Shaping a nanobody against a Streptomyces MarR family regulator

The starting design is a 126-residue nanobody that the modelling cannot place reliably on its target, a MarR family winged helix-turn-helix transcriptional regulator from Streptomyces. All structures and binding effects here are computational estimates, which only experiments could confirm.

Target sequence: MLKPAGITALQYTALTVLERHDGISAAQLARDSFVTAQSMADMVRALESRGLIRREPNPANRRERLILLAAPGRRLLAEYAEPARALEERMVADLTTEEVDALRHALVGAWQSLS

Starting nanobody: EVQLVESGGGLVQAGDSLRLSCTASGRTSRISAMAWFRQAPGKEREFVSVIMWLDGSTDYADSVRGRFSISADSAKNTVYLQMNSLKPEDTAVYYCAVSRGLFPFAIKHPGAYSHWGQGTQVTVSS

This is the structural model for those sequences.
């Protein structure tokens, strides 16, 4: 599935966050991806080394670097959108509709609490 | 399975408005997002707009932002696309799509959507 691309599911998730919210800090990306700041620092280095993202200084705050999706990252998202969807569907295949709806509601609520 | 039926397409003049609708029927549970894509002749299918089913949030392609508006009537499982200030460049077949995933990732890419309508033609003459 994602093995041919050489990235993990968490790395793919971070790229999808960047597609929606380009130009955010690593701290914000970690919150939006539900990972620790430590794990996000490692992930950012890995993604940048692959050319999938790039970093730029924040003109409004010189101590902050903004993370942006690079063109190879956008191409990877497009290539793997279907396999990633199929994987997610397999993950919840044994759950009832009520269980899936409850999980979605809880996740959206948790995500909104962090923003 | 879920079935999607688009309507509202037609031939109009530049500057006119059209309103597209798309109704989901059949297995409509677990819908997480509904979106509009379009495909002009000889081009790839491109993202136009999306509405998230749970919280109603919306997003748009840059080329239509400010001119197009997406909305939903969840009681009728229907999504609408209001298209104002139409341009010849908007000429395309418009497709409705639904995502049923746990959390809709990569929502601007066609692969993120499991079911599609047959499409409705919009033609904007100059």
């Amino acid at each position: 599935m994602l093995k041919p691309a050489g990235i993990t599911a968490l790395q793919y998730t971070a790229l999808t966050v960047l597609e929606r919210h380009d130009g955010i800090s690593a701290a914000q990306l970690a919150r939006d991806s539900f990972v620790t700041a430590q794990s996000m620092a490692d992930m950012v280095r890995a993604l940048e080394s692959r050319g999938l993202i790039r970093r730029e200084p924040n003109p409004a705050n010189r101590r902050e670097r903004l993370i942006l999706l690079a063109a190879p990252g956008r191409r990877l998202l497009a290539e793997y959108a279907e396999p990633a969807r199929a994987l997610e569907e397999r993950m919840v295949a044994d759950l009832t509709t009520e269980e899936v709806d409850a999980l979605r509601h809880a996740l959206v609520g948790a995500w909104q609490s962090l923003s | 399975e879920v079935q999607l039926v688009e309507s509202g397409g037609g031939l109009v003049q530049a500057g006119d408005s059209l309103r597209l609708s798309c109704t989901a029927s059949g297995r409509t549970s677990r819908i997480s997002a509904m979106a509009w894509f379009r495909q002009a002749p000889g081009k790839e299918r491109e993202f136009v707009s999306v509405i998230m089913w749970l919280d109603g949030s919306t997003d748009y392609a840059d080329s239509v932002r400010g001119r197009f508006s997406i909305s939903a009537d969840s009681a009728k499982n229907t999504v609408y696309l209001q298209m104002n200030s139409l341009k010849p460049e908007d000429t395309a077949v418009y497709y409705c799509a639904v995502s049923r995933g746990l959390f809709p990732f990569a929502i601007k890419h066609p692969g993120a959507y499991s079911h599609w309508g047959q499409g409705t033609q919009v033609t904007v003459s100059s």

Residues are numbered sequentially along each chain, without an antibody numbering scheme. Mutations are always in the nanobody, and each trial is compared with the working design, the best one so far.

What happens with R30K, in CDR1?

Result: The mutation is computed to be favorable and is carried forward. The nanobody now takes a defined position. Lys30 hydrogen-bonds to the backbone of target Val92, Ala93 and Leu95, rests against target Val100, and makes a backbone hydrogen bond with target Arg104. Its compact amino group may suit the carbonyls at this helix end better than arginine's broad tip.

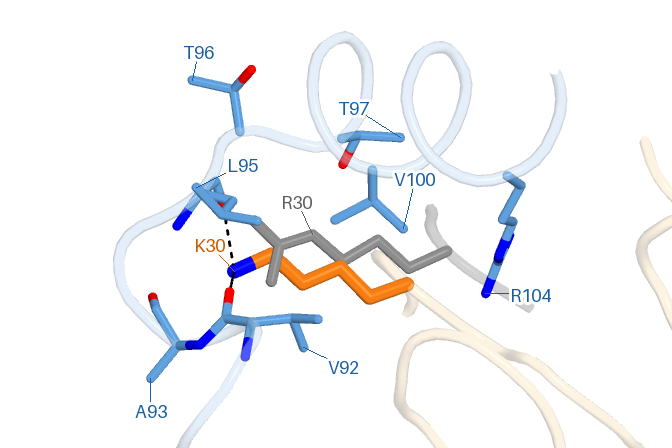
R30K near target Val92, Ala93, Leu95 and Val100, with the old side chain gray, the new one orange and target residues blue. Each close-up shows one of several predicted models, with close polar atoms joined by dashes; the text goes by what most predictions agree on, which may be fewer bonds.

How does F103M+F105Y+K108R+S114T, all in CDR3, fare?

Result: This set is computed to be strongly unfavorable, and the working design stands. Before, Phe103 lay against target Arg104 and Leu107, Phe105 against target Thr16 and Glu88, and Lys108 against target Glu19. Ser114 met target Arg85 and hydrogen-bonded to target Glu89. The substitutions look conservative, yet no reliable placement remains, and none can be blamed individually.

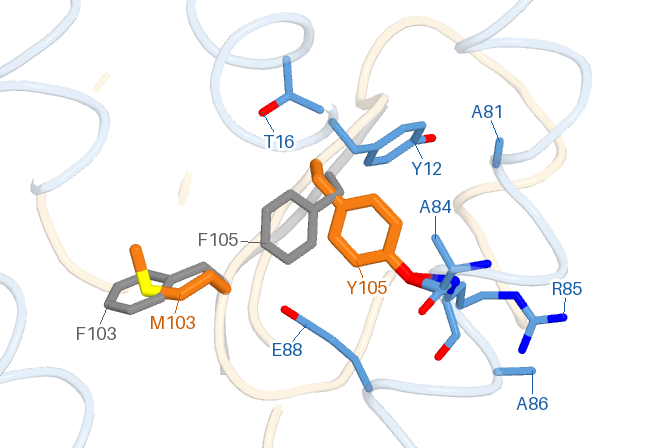
F105Y and F103M, with target Tyr12, Thr16, Arg85 and Glu88.

What comes of M52E+R100N+F103Y+G111M, spanning CDR2 and CDR3?

Result: The combination is computed to be highly unfavorable and is dropped. Met52 and Arg100 only grazed the target, while Phe103 leaned on target Arg104 and Leu107. Gly111 made backbone hydrogen bonds with target Glu82 and Arg85. A side chain there might crowd that close approach, but any of the mutations could explain why the complex becomes uncertain.

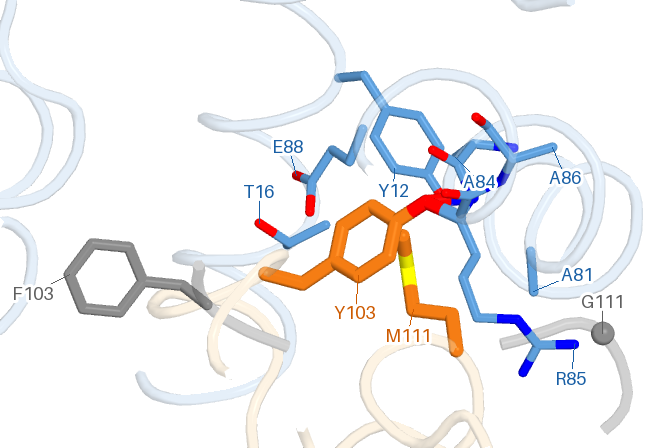
F103Y and G111M, with target Ala81, Ala84, Arg85 and Glu88.

What does S29G+F103G+F105L do in CDR1 and CDR3?

Result: Computed to be favorable, this becomes the working design. Position 29 still just brushes target Thr97. Gly103 gives up the ring's contacts with target Arg104 and Leu107 and makes a backbone hydrogen bond with target Glu88. Position 105 shifts from target Thr16 and Glu88 to target Tyr12, and nanobody His109 loses its packing against target Glu19. Shedding the rings may let the loop settle differently.

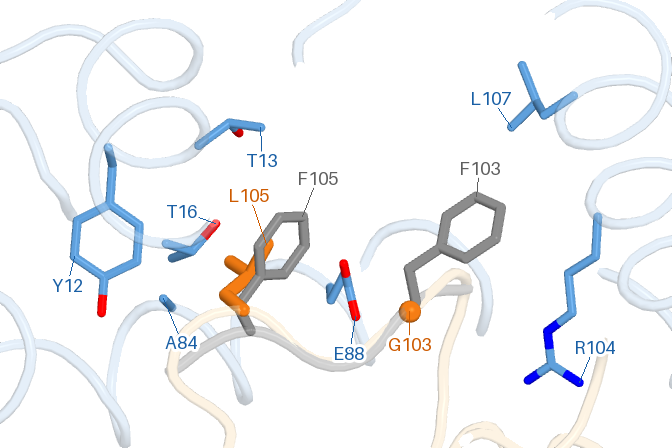
F105L and F103G, with target Tyr12, Thr16, Glu88, Arg104 and Leu107.

How does S32A+G103F+L105F, in the same loops, compare?

Result: It is computed to be unfavorable and is set aside. Position 32 skims target Arg104 either way. Phe103 keeps the bond to target Glu88 and adds contact with target Arg104, while Phe105 trades target Tyr12 for Glu88. Nanobody His109 regains its packing on target Glu19, but nanobody Leu54 leaves target Val108. These exchanges do not clearly explain the decline, though it fits the idea that the paired phenylalanines suit this loop poorly.

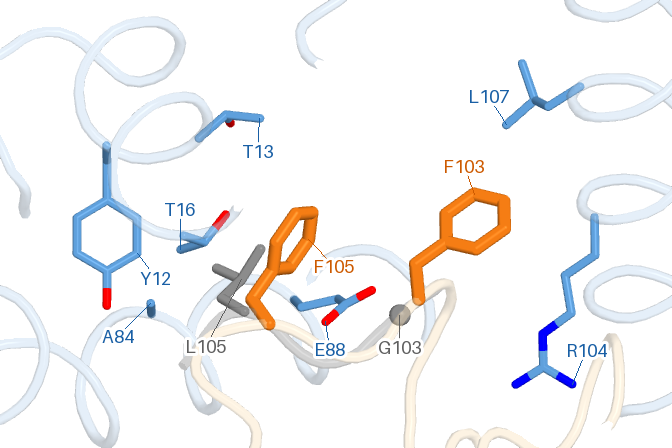
L105F and G103F, with target Tyr12, Glu88 and Arg104.

What follows from G103I+H109N+Y113T in CDR3?

Result: The effect is computed to be strongly unfavorable, so nothing is kept. Gly103 had its backbone bond to target Glu88, and Tyr113 lightly touched target Arg85. His109 hydrogen-bonded to target Glu19 and nestled against target Leu77 and Ala78. Asparagine may not serve both of histidine's roles, and branched isoleucine could restrict the loop, but the variant has no dependable pose in which to check.

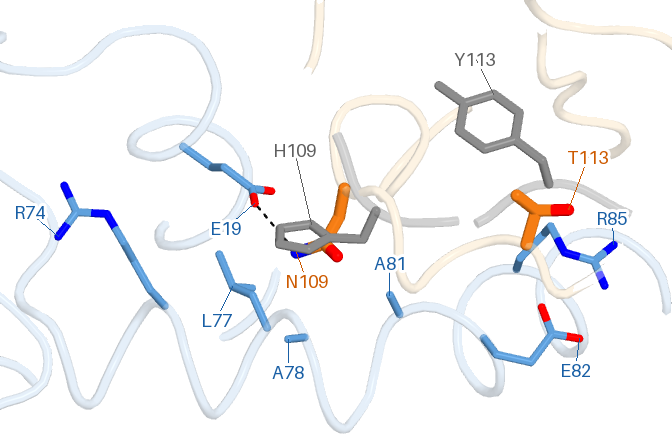
H109N and Y113T, with target Glu19, Leu77, Ala78 and Arg85.

Where does G103K+K108Y, also in CDR3, lead?

Result: The pair is computed to be favorable and joins the working design. Lys103 keeps the backbone bond to target Glu88, adds a salt bridge to it, and lies against target Thr13. Tyr108 covers target Glu19, as lysine did, and also Arg20. Nanobody Leu105 and His109 gain packing against target Glu88 and Glu19 respectively, while nanobody Leu54 loses target Val108. Charge pairing and a broad ring could both contribute.

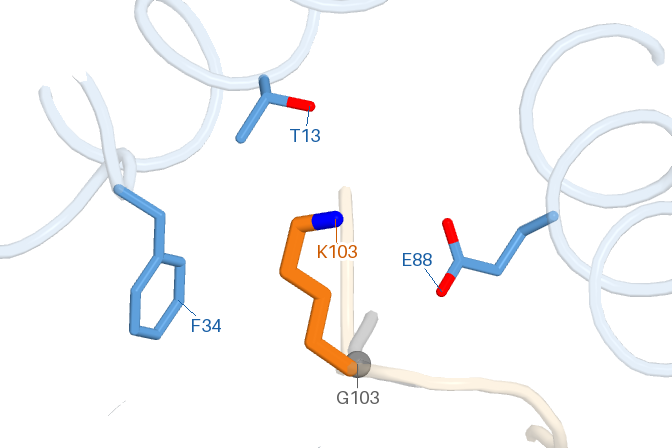
G103K, with target Thr13, Phe34 and Glu88.

What is the effect of L102M+G111F+Y113Q in CDR3?

Result: These mutations are computed to be very unfavorable and are discarded. Leu102 sat against target Leu103 and Arg104, with backbone hydrogen bonds to target Glu88 and Arg104. Gly111 made a backbone bond with target Arg85, which Tyr113 grazed. Altered shape at 102 or added bulk at 111 could be why the nanobody no longer settles.

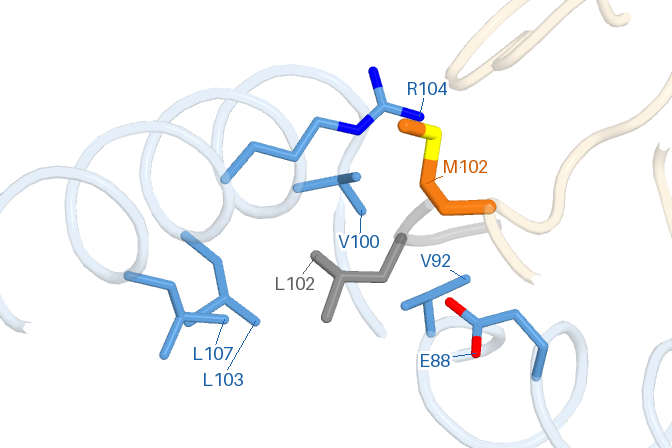
L102M laid onto the earlier design's pose, with target Glu88, Val92, Leu103 and Arg104.

What about G101S, in CDR3?

Result: On its own, it is computed to be strongly unfavorable, and glycine stays. Gly101 made a backbone hydrogen bond with target Arg104, whereas the serine variant cannot be placed with confidence. The loop probably needs a backbone shape, or a tight fit, that glycine allows.

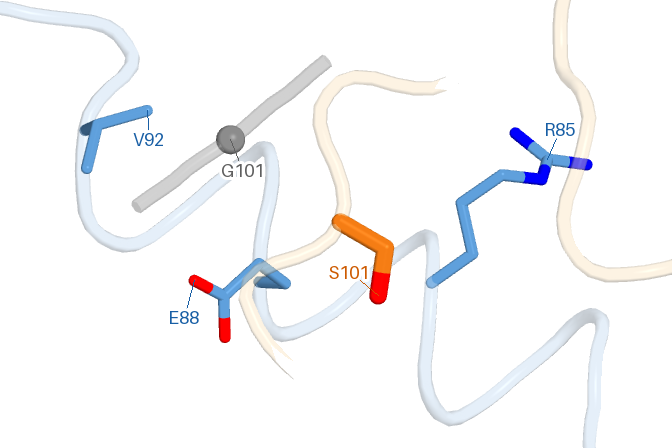
G101S laid onto the earlier design's pose, with target Arg85, Glu88 and Val92.

How does the neighboring CDR3 mutation R100Q do?

Result: It is computed to be roughly neutral and is not adopted. Arginine and glutamine both make only glancing contact with target Glu89. The positive charge seems to add little here, despite the nearby acid.

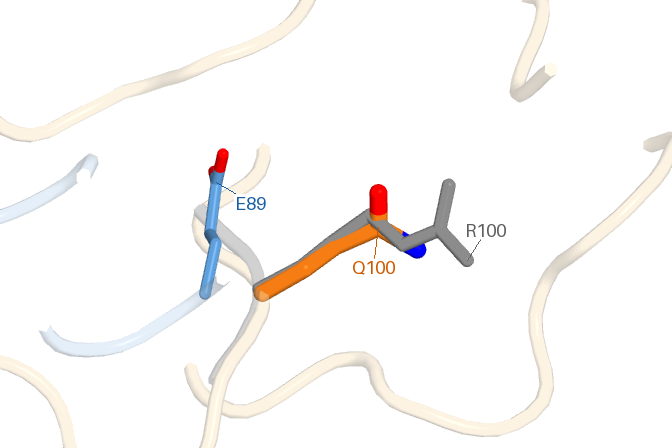
R100Q, with target Glu89.

And S99A+R100Q, side by side in CDR3?

Result: Together they are computed to be highly unfavorable, leaving the working design unchanged. Ser99 had no lasting target contact and Arg100 only brushed target Glu89, yet the defined placement disappears. Because R100Q alone was neutral, suspicion falls on S99A, alone or through the pairing. Target contacts do not explain this, but the serine hydroxyl may support the loop from within.

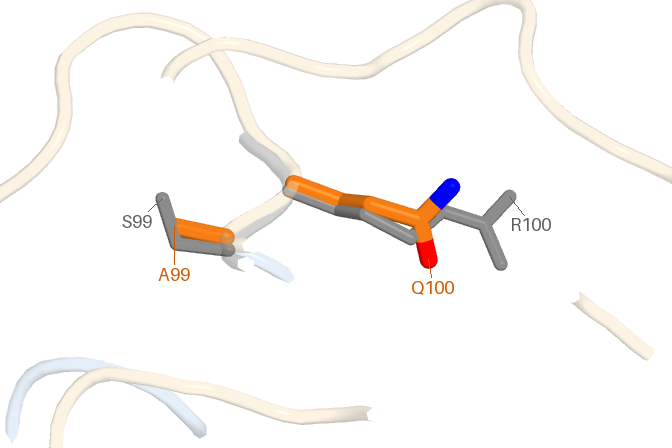
R100Q and S99A, with no target residue close enough to be drawn.

What happens with L54N+A106G, in CDR2 and CDR3?

Result: This pair is computed to be strongly unfavorable and is left behind. Leu54 lightly touched target Arg104 and His105, and Ala106 rested on target Tyr12. Both mutations remove nonpolar surface, and glycine may also loosen CDR3. Either could account for the unresolved pose.

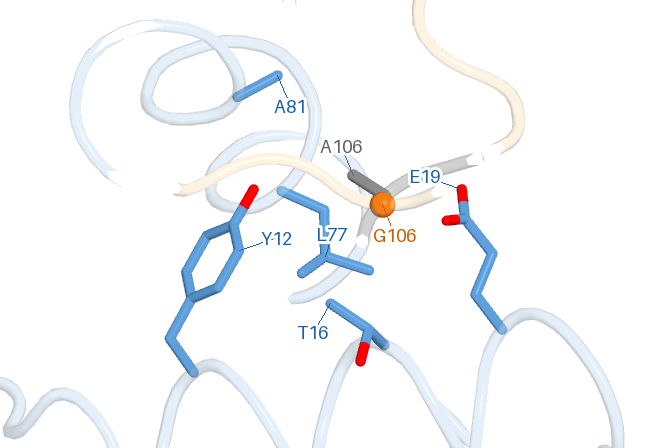
A106G laid onto the earlier design's pose, with target Tyr12, Thr16 and Glu19.

How does S32A+A33S+M52L+R100Q, touching every CDR, fare?

Result: The set is computed to be favorable, and all of it is carried forward. Position 32 still skims target Arg104, position 33 stays clear of the target, and Leu52 loses methionine's faint contact with target Arg20. Gln100 brushes target Glu88 as well as Glu89. Elsewhere, nanobody Leu105 gains a backbone hydrogen bond with target Arg20. The benefit may be indirect, through loop positioning, and cannot be assigned to one mutation.

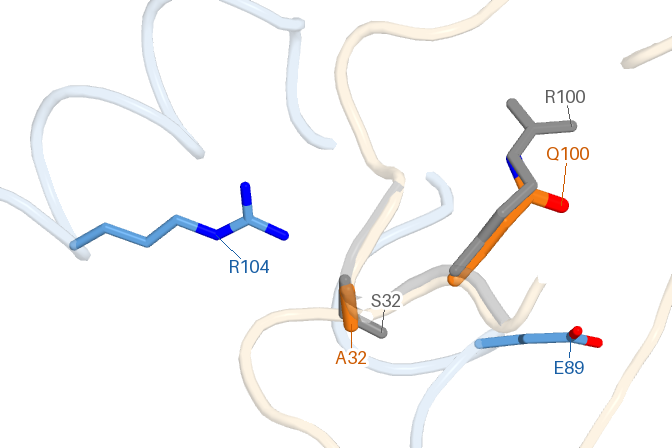
R100Q and S32A, with target Glu89 and Arg104.

What does L102S do in CDR3?

Result: The mutation is computed to be strongly unfavorable, so leucine remains. Leu102 combined backbone bonds to target Glu88 and Arg104 with side-chain contact against target Leu103 and Arg104. Serine could in principle make the same backbone bonds, yet no trustworthy pose survives, which suggests that leucine's nonpolar bulk holds this segment in place.

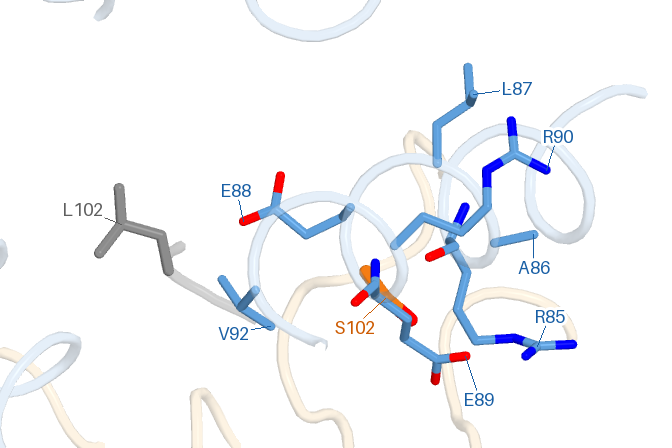
L102S laid onto the earlier design's pose, with target Arg85, Glu88, Glu89 and Val92.

What comes of G29K+Y108F+G111R, in CDR1 and CDR3?

Result: The combination is computed to be very unfavorable and is not kept. Gly29 grazed target Thr97, Val100 and Arg104, Tyr108 covered target Glu19 and Arg20, and Gly111 made its backbone bond with target Arg85. The placement becomes uncertain. Long cationic side chains near target arginines could crowd or repel them, though the lost tyrosine hydroxyl may also matter.

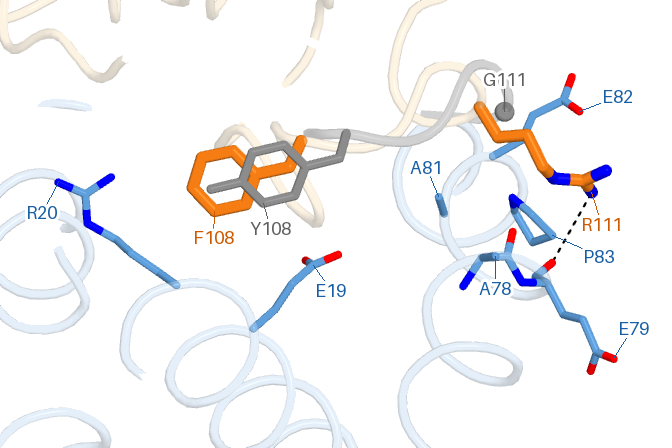
G111R and Y108F, with target Glu19, Arg20, Ala81 and Glu82.

The best design overall combines S29G+R30K+S32A+A33S+M52L+R100Q+F103K+F105L+K108Y. It is computed to be far more favorable than the start, with a confidently predicted interface.

Final nanobody: EVQLVESGGGLVQAGDSLRLSCTASGRTGKIASMAWFRQAPGKEREFVSVILWLDGSTDYADSVRGRFSISADSAKNTVYLQMNSLKPEDTAVYYCAVSQGLKPLAIYHPGAYSHWGQGTQVTVSS

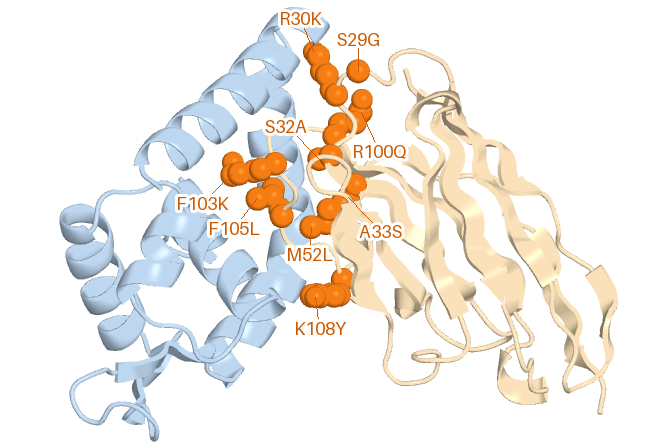
The final complex, with the target pale blue, the nanobody pale orange and side chains that differ from the start as orange spheres.

The predictions favor a binder that meets this mostly helical surface with CDR1 and a precisely shaped CDR3. Lysine at 30 engages the backbone of target Val92, Ala93 and Leu95. Target Arg104 draws backbone hydrogen bonds from nanobody positions 30, 31, 101 and 102, and contact from nanobody Leu54. Position 101 favors glycine, and 102 favors leucine against target Leu103. Lysine at 103 pairs with target Glu88.

Further along CDR3, the favored design has modest nonpolar side chains: Leu105 against target Ala84 and Glu88, Ala106 against target Tyr12, and Ile107 against target Arg20. The rings of Tyr108 and His109 meet target Glu19, while Gly111 and Ser114 hold target Arg85, with the serine also bonding to target Glu89. Support for these residues comes from modelled contacts and combined mutations, so their individual worth is less certain.

The predictions argue most directly against serine at 101 or 102, and probably against removing the hydroxyl of Ser99. They also discourage paired phenylalanines at 103 and 105, and bulky residues at 111, although those were only tried alongside other mutations.